Antibody substitutions at the surface of a Bacillaceae alpha/beta hydrolase

The surface that this antibody Fv covers on its target, an alpha/beta hydrolase from Bacillaceae, takes in the end of a helix, the proline-containing loop after it, and the neighboring strands and loop.

The target sequence, possibly one domain of the protein, is: MRIEKYKVETPKGTLQYNISGNGKPNIVLINGGSGPIEGWMKILPAISESSSVFSYNRFGVAGSDKPKESQDGFNIVNTLREALTSVGFKPPFLLAGHS

The starting antibody is: VH: DVQLQESGPSLVKPSQTLSLTCSVTGDSFRPQARSWIRKFPGNRLEYMGYVTYGGRTTYNPSLKSRISITRDTSKNQYYLDLNSVTTEDTATYYCANANLDYWGQGTLVTVSA VL: DIVLTQSPATLSVTPGNSVSLSCRASQSVEDYLHWYQQKSHESPRLLIKYASTRASGIPSRFRGRGRGTRFRLSINSVETEDFGMYFCQQDYGDFDTFGGGTKLEIK

Predicted starting complex, target first:
Amino acid sequence: MRIEKYKVETPKGTLQYNISGNGKPNIVLINGGSGPIEGWMKILPAISESSSVFSYNRFGVAGSDKPKESQDGFNIVNTLREALTSVGFKPPFLLAGHS
Amino acid sequence: DVQLQESGPSLVKPSQTLSLTCSVTGDSFRPQARSWIRKFPGNRLEYMGYVTYGGRTTYNPSLKSRISITRDTSKNQYYLDLNSVTTEDTATYYCANANLDYWGQGTLVTVSA
Amino acid sequence: DIVLTQSPATLSVTPGNSVSLSCRASQSVEDYLHWYQQKSHESPRLLIKYASTRASGIPSRFRGRGRGTRFRLSINSVETEDFGMYFCQQDYGDFDTFGGGTKLEIK
């Protein structure tokens, strides 16, 4: 299965992302470490049937830019918020993650 | 720096379709969602909707039956069509980034017989 | 719809004095509240994002605060280029809305 990927510019660099589905709630998938978008392939069809689902490659992963600063929690959250806003993916969010 | 430029007719007759183009330059071909906003006489702003780079749209419910927002990624252009206009659609129309951090210059469209 | 109510509708101020503008949301928008300036014959210009973060290039005399339903924009020592319209905008939930604006004019 191929997942279409797009890019969004943030103040800290360009991130690669996917949005699947067009329902509610808006779900944000949080990759742990160096996990790419494709790590969600098995669940994405099911959850996107009734929800909108955003997933992305963190800096240093796949087609996203290399990080220009440390990737602490504050920097990661701020970058993610900028990306979500720039692509029109609005709160409230359900967050789901793995490590 | 990104530059957004609205273009299209400045006068549209009632019942016709208002069609505008937003041309984006200086963006280094980076995909983003783009929004359309209008300002009525009397300084009231109304968010109209947006389209993502992938073509997904969200529209203001008050306009949903009349509005279409599309894009041509090869030209980095974004389009607004508003059907069945009335004089109440007279406004200055802006395109902007979806996070509204940068706006075009705006174009005044008058709807009049 | 999330309604944003701005007050006052008009503020008259002598340059050098400070002002505070209010924006109230009909329901919580967390910190998804942004402030814009629009001068005559210009496009809106982003001043403050996420309630309190100044946009790039915005002078430090502009300060935002608030969370939830009540927000303020302060302008310390108003300069002559600051006169114009000020709008709040929220992007929480299904679609954006704007406040009705506050006109800042010379006293």
């Amino acid at each position: 299965m191929r997942i279409e990927k797009y890019k969004v510019e943030t103040p800290k660099g360009t991130l690669q992302y996917n949005i699947s589905g067009n329902g509610k709630p808006n779900i944000v998938l949080i990759n742990g470490g160096s996990g790419p978008i494709e790590g969600w392939m098995k669940i994405l069809p099911a959850i996107s049937e009734s929800s909108s689902v955003f997933s992305y490659n963190r800096f240093g992963v796949a087609g996203s830019d290399k990080p220009k600063e440390s990737q602490d929690g504050f920097n990661i959250v701020n970058t993610l918020r900028e990306a979500l806003t720039s692509v029109g993916f609005k709160p409230p969010f359900l967050l789901a993650g793995h490590s | 720096d990104v530059q957004l430029q609205e273009s299209g007719p400045s006068l549209v007759k009632p019942s016709q379709t208002l069609s505008l183009t937003c041309s984006v330059t200086g963006d280094s071909f980076r995909p983003q969602a783009r929004s359309w906003i209008r300002k009525f006489p009397g300084n009231r702003l109304e968010y109209m909707g947006y389209v993502t780079y992938g073509g997904r749209t969200t529209y203001n419910p008050s306009l949903k039956s009349r509005i279409s927002i599309t894009r041509d990624t090869s030209k980095n252009q974004y389009y607004l069509d508003l059907n069945s206009v009335t004089t109440e659609d007279t406004a200055t129309y802006y395109c902007a980034n979806a996070n509204l951090d940068y706006w075009g210059q705006g174009t005044l469209v008058t709807v009049s017989a | 719809d999330i309604v944003l109510t701005q007050s006052p509708a008009t503020l008259s101020v002598t340059p050098g004095n400070s002002v505070s503008l209010s924006c109230r949301a009909s329901q919580s928008v967390e910190d998804y509240l942004h402030w814009y300036q629009q001068k005559s014959h210009e496009s809106p210009r982003l001043l403050i994002k996420y309630a309190s973060t100044r946009a790039s290039g915005i002078p430090s005399r502009f300060r935002g605060r608030g969370r939830g339903t009540r927000f303020r924009l302060s302008i310390n020592s108003v300069e002559t280029e600051d006169f114009g319209m000020y709008f709040c905008q929220q992007d929480y939930g299904d679609f954006d809305t704007f406040g009705g604006g506050t006109k800042l004019e010379i006293k």

Binder residues carry the prefix H: for the heavy chain or L: for the light chain, and target residues have no prefix. Numbering is sequential along each chain and follows no antibody scheme. All structures and binding effects here are computed estimates that experiments would have to confirm. Each mutant is made from, and compared with, the incumbent, the best design so far.

1. Q: In CDR-L3, L:Y92 lies against P91 and P92. What does L:Y92L do? A: Predicted binding is reduced, and the starting design stays. The mutant cannot be placed on the target with confidence, so its contacts are unknown. A flat aromatic ring may suit the prolines better than branched leucine does.

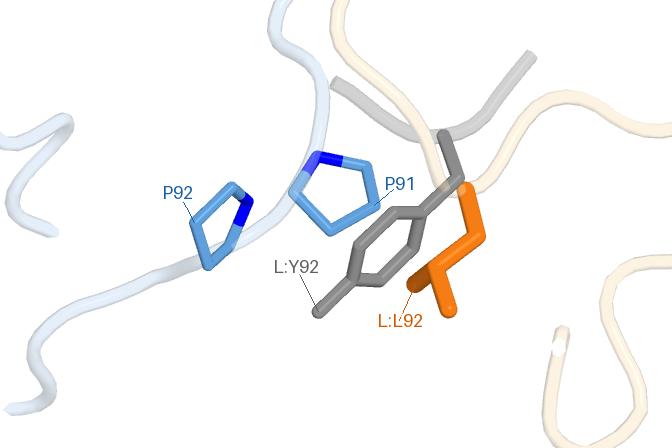
L:Y92L beside P91 and P92, with the old side chain gray, the new one orange and target residues blue. Throughout, dashed lines are the polar contacts of just the one model drawn; the discussion ignores those that don't recur across predictions.

2. Q: H:N99 in CDR-H3 rests on T85 and hydrogen-bonds to S86 in the helix. How does H:N99Y fare? A: It is computed to be unfavorable and is dropped. Tyrosine touches E82, T85 and S86 and bonds to the E82 backbone, but the S86 hydrogen bond disappears, as does the salt bridge from L:K49 to E82. Those polar losses may outweigh the added packing.

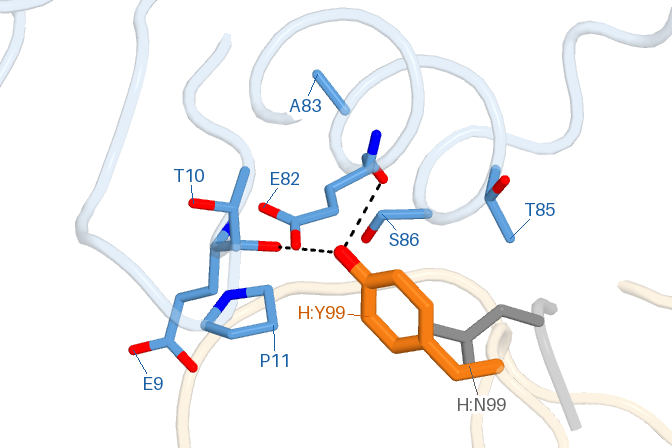
H:N99Y with nearby target residues, including E82, T85 and S86.

3. Q: H:P31 in CDR-H1 contacts K7, while H:G54 in CDR-H2 only grazes Y6. What follows from H:P31N/H:G54Y? A: Predicted binding is improved, and this mutant becomes the incumbent. H:N31 keeps the K7 contact and hydrogen-bonds to E9, while H:Y54 lies against Y6 and bonds to the K7 backbone. H:R30 trades its E9 salt bridge for a backbone hydrogen bond, and H:Q32 gains a bond to S86. A closer fit to the strand probably helps, though this pair alone cannot tell us which substitution is responsible.

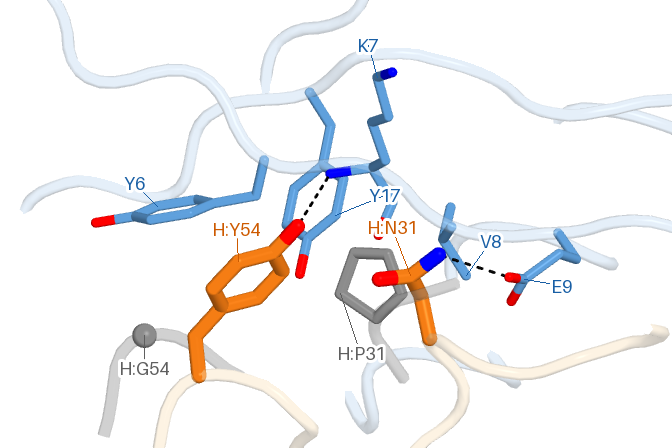
H:P31N/H:G54Y with Y6, K7, V8, E9 and Y17.

4. Q: H:Y53 in CDR-H2 initially touched Y6 but now has no lasting contact. What is the effect of H:Y53A? A: The substitution is computed to be favorable and is kept. Alanine merely brushes Y6 and Y17, but H:Y54 gains a hydrogen bond to the V87 backbone and H:R56 meets N22. Removing an idle ring may give its neighbors room to settle.

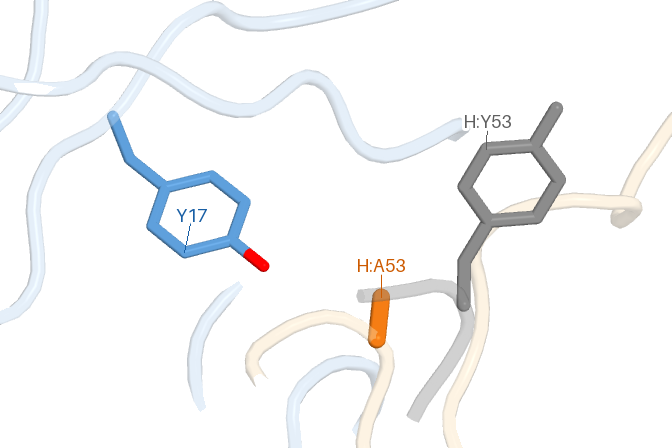
H:Y53A near Y17.

5. Q: H:Y54 now nestles among Y6, Y17, I19 and V87, bonding to the V87 backbone. What happens with H:Y54G? A: Predicted binding is reduced, so tyrosine stays. Glycine retains only a faint contact with Y6, and new packing by H:R56 on I19 and L:Y50 on T85 does not compensate. This reversion isolates the tyrosine and suggests that filling the hydrophobic patch matters.

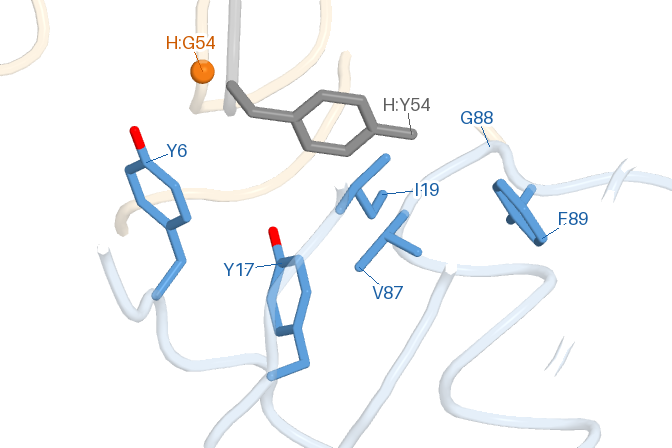
H:Y54G amid target residues including Y6, Y17, I19 and V87.

6. Q: H:F29 in CDR-H1 makes only glancing contact with E9. How does H:F29G compare? A: Predicted binding is essentially unchanged, and the incumbent stands. Glycine has no persistent target contact, and the ring apparently adds little to the interface.

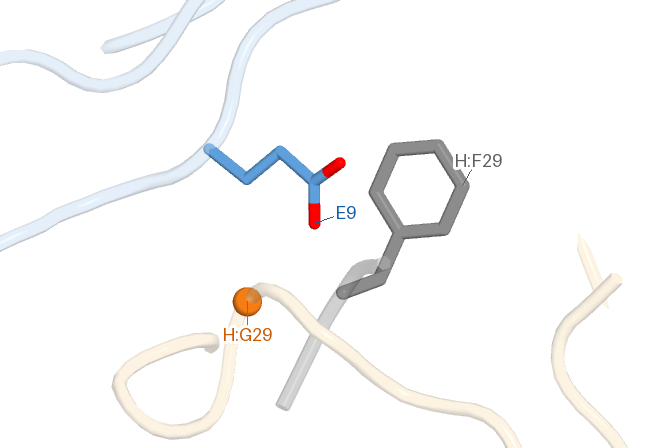
H:F29G near E9.

7. Q: L:D91 in CDR-L3 lightly touches T85, K90 and P91. What comes of L:D91N? A: It is computed to be about neutral and is not adopted. Asparagine makes the same light contacts, suggesting that the negative charge contributes little despite the nearby lysine.

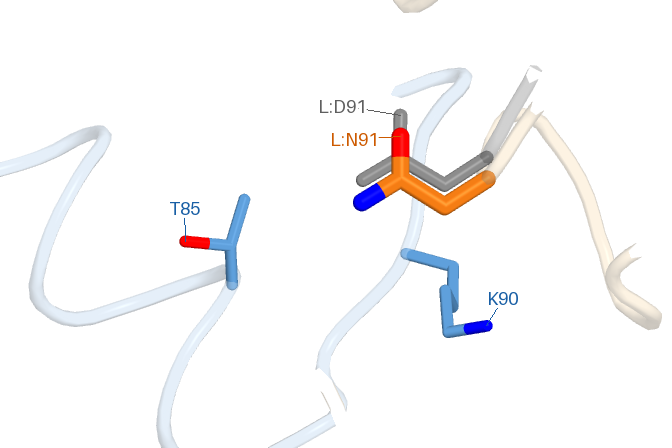
L:D91N with T85 and K90.

8. Q: H:R56 in CDR-H2 hydrogen-bonds to the G21 backbone and leans on N22. What does H:R56K do? A: Predicted binding stays about the same, and arginine is retained. Lysine holds neither contact, so these interactions may be worth little, perhaps because water can replace them.

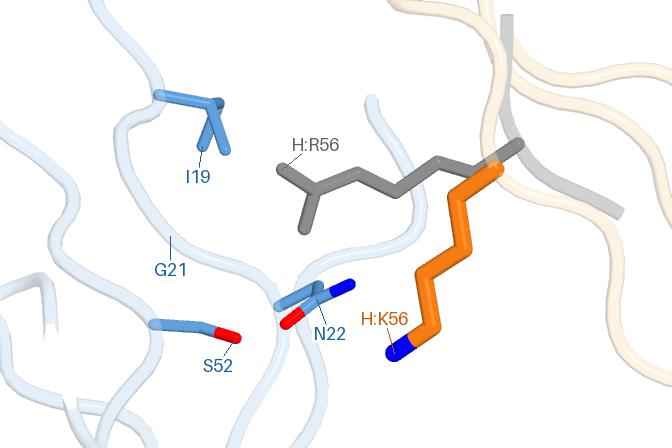
H:R56K with I19, G21, N22 and S52.

9. Q: H:Y54 contacts Y6, Y17, I19 and V87 and bonds to the V87 backbone. How does H:Y54E fare? A: This mutant is computed to be unfavorable and is set aside. Glutamate touches Y6 and Y17 and hydrogen-bonds to Y17, but gives up I19 and V87. H:R56 shifts to those two from G21 and N22. A carboxylate is costly to strip of water and probably replaces a ring poorly in this nonpolar patch.

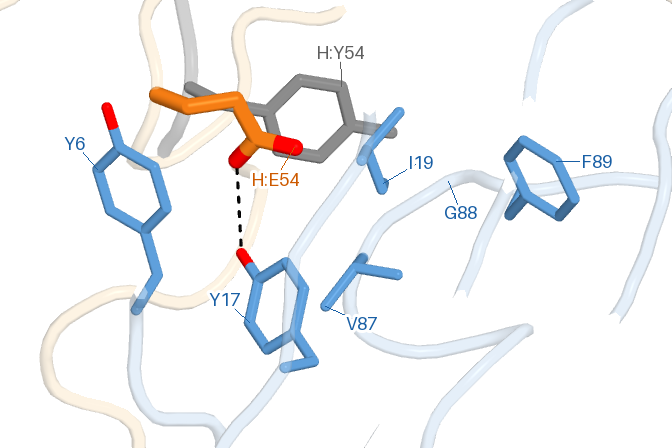
H:Y54E with surrounding target residues, including Y6, Y17, I19 and V87.

10. Q: H:T58 in CDR-H2 has no consistent contact with the target. What follows from H:T58Y? A: Predicted binding is improved, making this the incumbent. The tyrosine only skims N22. Elsewhere, H:A53 gains packing and a backbone-to-backbone hydrogen bond with V87, while H:Y54 loses its bond to V87 and H:Q32 its packing against S86. The direct contact hardly explains the gain, which may come from a reseating of CDR-H2.

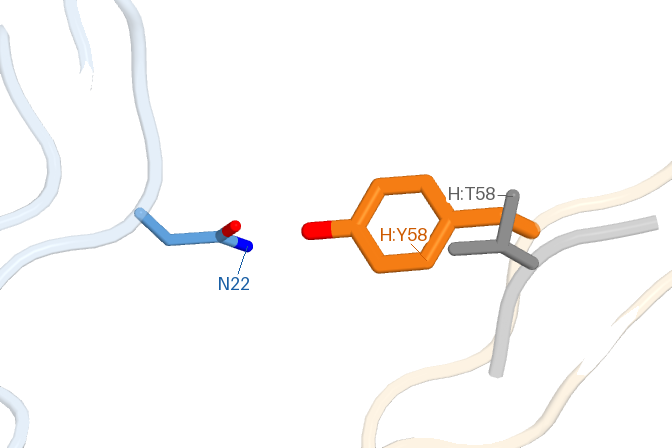
H:T58Y near N22.

11. Q: H:T52 in CDR-H2 grazes V87 and G88, and L:Y92 lies on P91 and P92. What is the result of H:T52N/L:Y92S? A: Predicted binding is greatly reduced, and neither substitution is kept. H:N52 sits against G88, L:S92 scarcely reaches the prolines, and H:Y54 loses contact with Y6, Y17 and V87. Weakening both aromatic contact sites at once could explain the size of the drop, but the pair does not reveal each substitution's share.

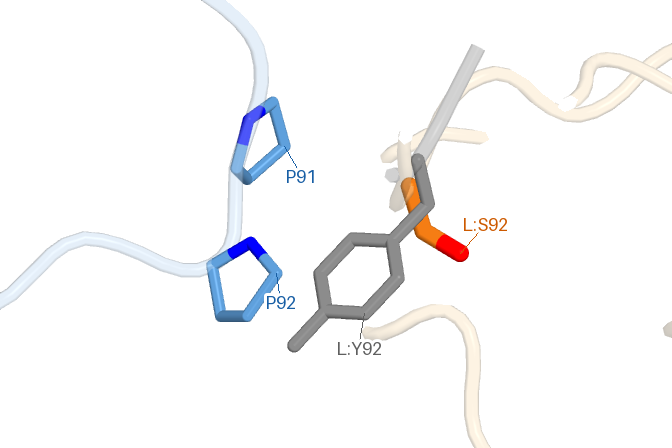
The L:Y92S substitution of the pair, beside P91 and P92.

12. Q: H:Q32 in CDR-H1 now just brushes S86. How does H:Q32H compare? A: The computed effect is roughly neutral, so glutamine stays. Histidine hydrogen-bonds to S86 and H:S28 to E9, while H:Y50 loses its bond to the G88 backbone. These changes may cancel.

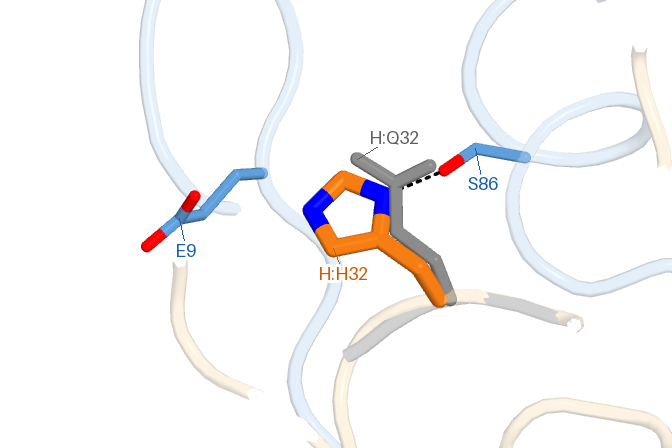
H:Q32H with E9 and S86.

13. Q: L:G93 in CDR-L3 forms a backbone-to-backbone hydrogen bond with P91. What does L:G93A do? A: It leaves predicted binding about unchanged and is not carried forward. Alanine loses the bond and only lightly touches P91 and P92, while H:Q32 regains packing against S86. Either the bond is worth little or that packing offsets its loss.

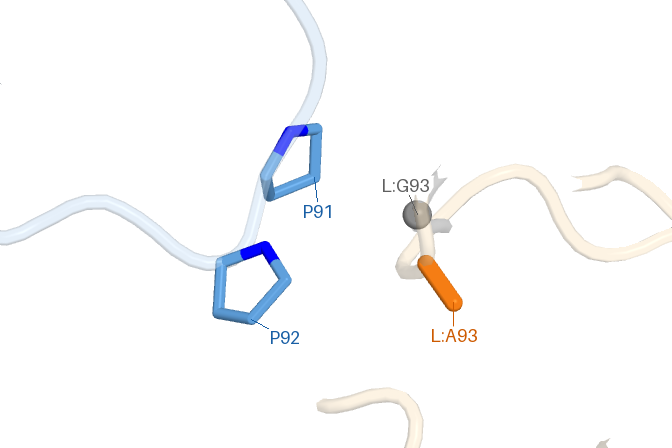
L:G93A beside P91 and P92.

14. Q: L:Y92 still covers P91 and P92. What happens with L:Y92S alone? A: It is computed to be unfavorable, and the incumbent holds. Serine just grazes P92. The hydrogen bonds from L:G93 to P91 and H:Y50 to G88 vanish, along with the contact between L:Y32 and R81. Since leucine also falls short here, the aromatic ring probably helps seat the binder. The larger drop in mutant 11 suggests that H:T52N adds harm, at least in that pairing.

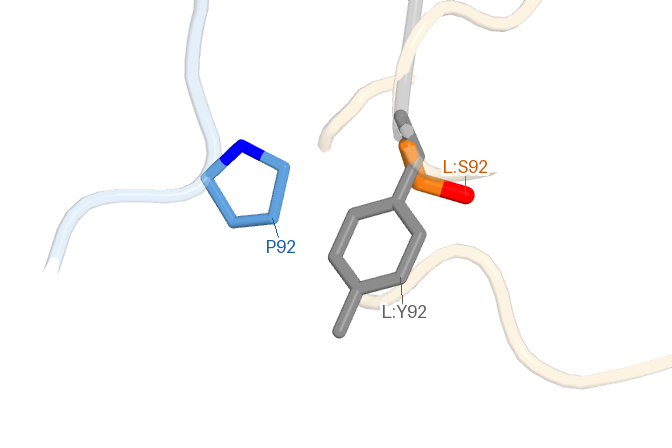
L:Y92S near P92, with the old binder overlaid on the new pose.

15. Q: L:D31 in CDR-L1 forms a salt bridge with R81. What comes of the charge reversal L:D31K? A: Little changes in predicted binding, and aspartate remains. Lysine finds no stable partner, L:Y32 leaves R81, and both L:Y92 and L:G93 lose their interactions with P91. The contacts do not explain why these losses are tolerated.

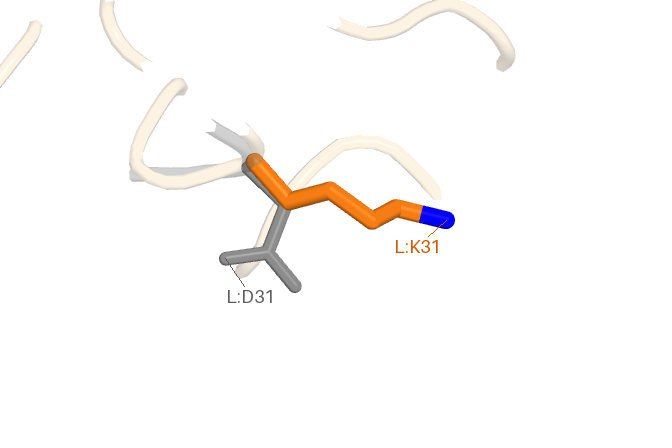
L:D31K, with the old binder overlaid on the new pose and no target residue near enough to draw.

16. Q: H:Y50 in CDR-H2 rests on G88 and K90 and bonds to the G88 backbone, while H:Y54 contacts Y6, Y17, I19 and V87. How does H:Y50F/H:Y54F fare? A: Predicted binding is reduced, and both tyrosines stay. The rings keep most of their packing, but H:F50 lacks the G88 bond and H:F54 loses Y6, while H:R56 gains a hydrogen bond to S52. At least one hydroxyl seems useful, though the pair cannot show which.

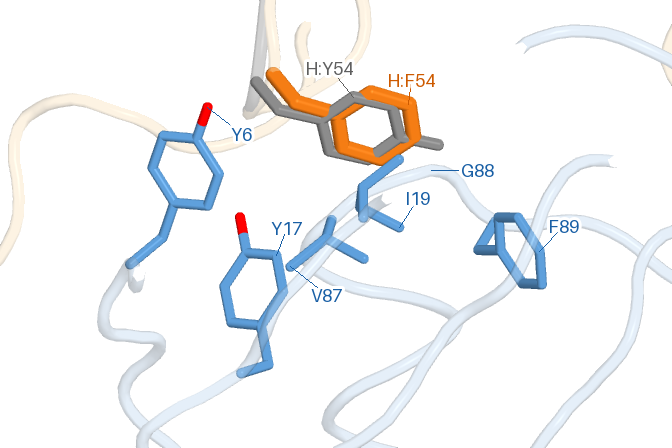
The H:Y54F substitution of the pair, with target residues including Y6, Y17, I19 and V87.

The best design overall is mutant 10, which carries H:P31N/H:Y53A/H:G54Y/H:T58Y. Its predicted binding is greatly improved over the start, and its interface is modelled with confidence.

Its sequence is: VH: DVQLQESGPSLVKPSQTLSLTCSVTGDSFRNQARSWIRKFPGNRLEYMGYVTAYGRTYYNPSLKSRISITRDTSKNQYYLDLNSVTTEDTATYYCANANLDYWGQGTLVTVSA VL: DIVLTQSPATLSVTPGNSVSLSCRASQSVEDYLHWYQQKSHESPRLLIKYASTRASGIPSRFRGRGRGTRFRLSINSVETEDFGMYFCQQDYGDFDTFGGGTKLEIK

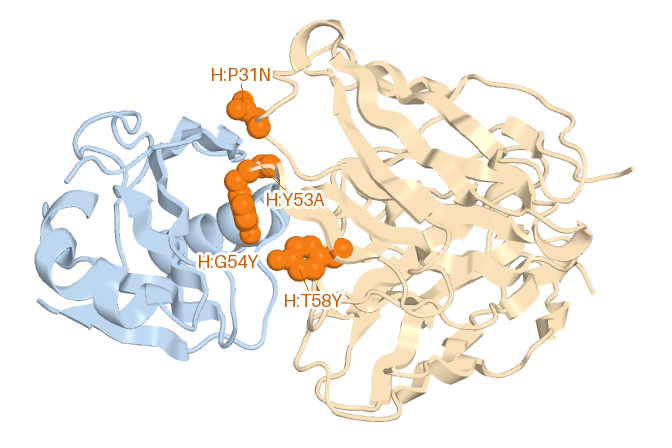
The final complex, with the target pale blue, the binder pale orange and side chains that differ from the start as orange spheres.

Against this target, the predictions favor two aromatic anchors: H:Y54 in the patch formed by Y6, Y17, I19 and V87, and L:Y92 against P91 and P92. They also favor a small residue, H:A53, beside the first anchor, and H:Y58 nearby, both of which seem to act by adjusting how CDR-H2 sits. H:N99 is preferred to tyrosine against the helix. The support for H:N31 near E9, and for H:Y50 and H:T52 near G88, is less certain because those positions change only in pairs.

In the final model, H:A33, H:A53 and L:G93 make backbone hydrogen bonds with S86, V87 and P91, respectively, and L:D31, L:D94 and L:D96 pair with R81, K24 and K90. The R81 salt bridge and the P91 bond appear dispensable, as do the contacts of H:R56, while the other two salt bridges are untested. The predictions argue against replacing either anchor with a nonaromatic side chain, putting an acid in the hydrophobic patch, crowding H:Y54 with an adjacent ring, or removing the hydroxyls of H:Y50 and H:Y54 together.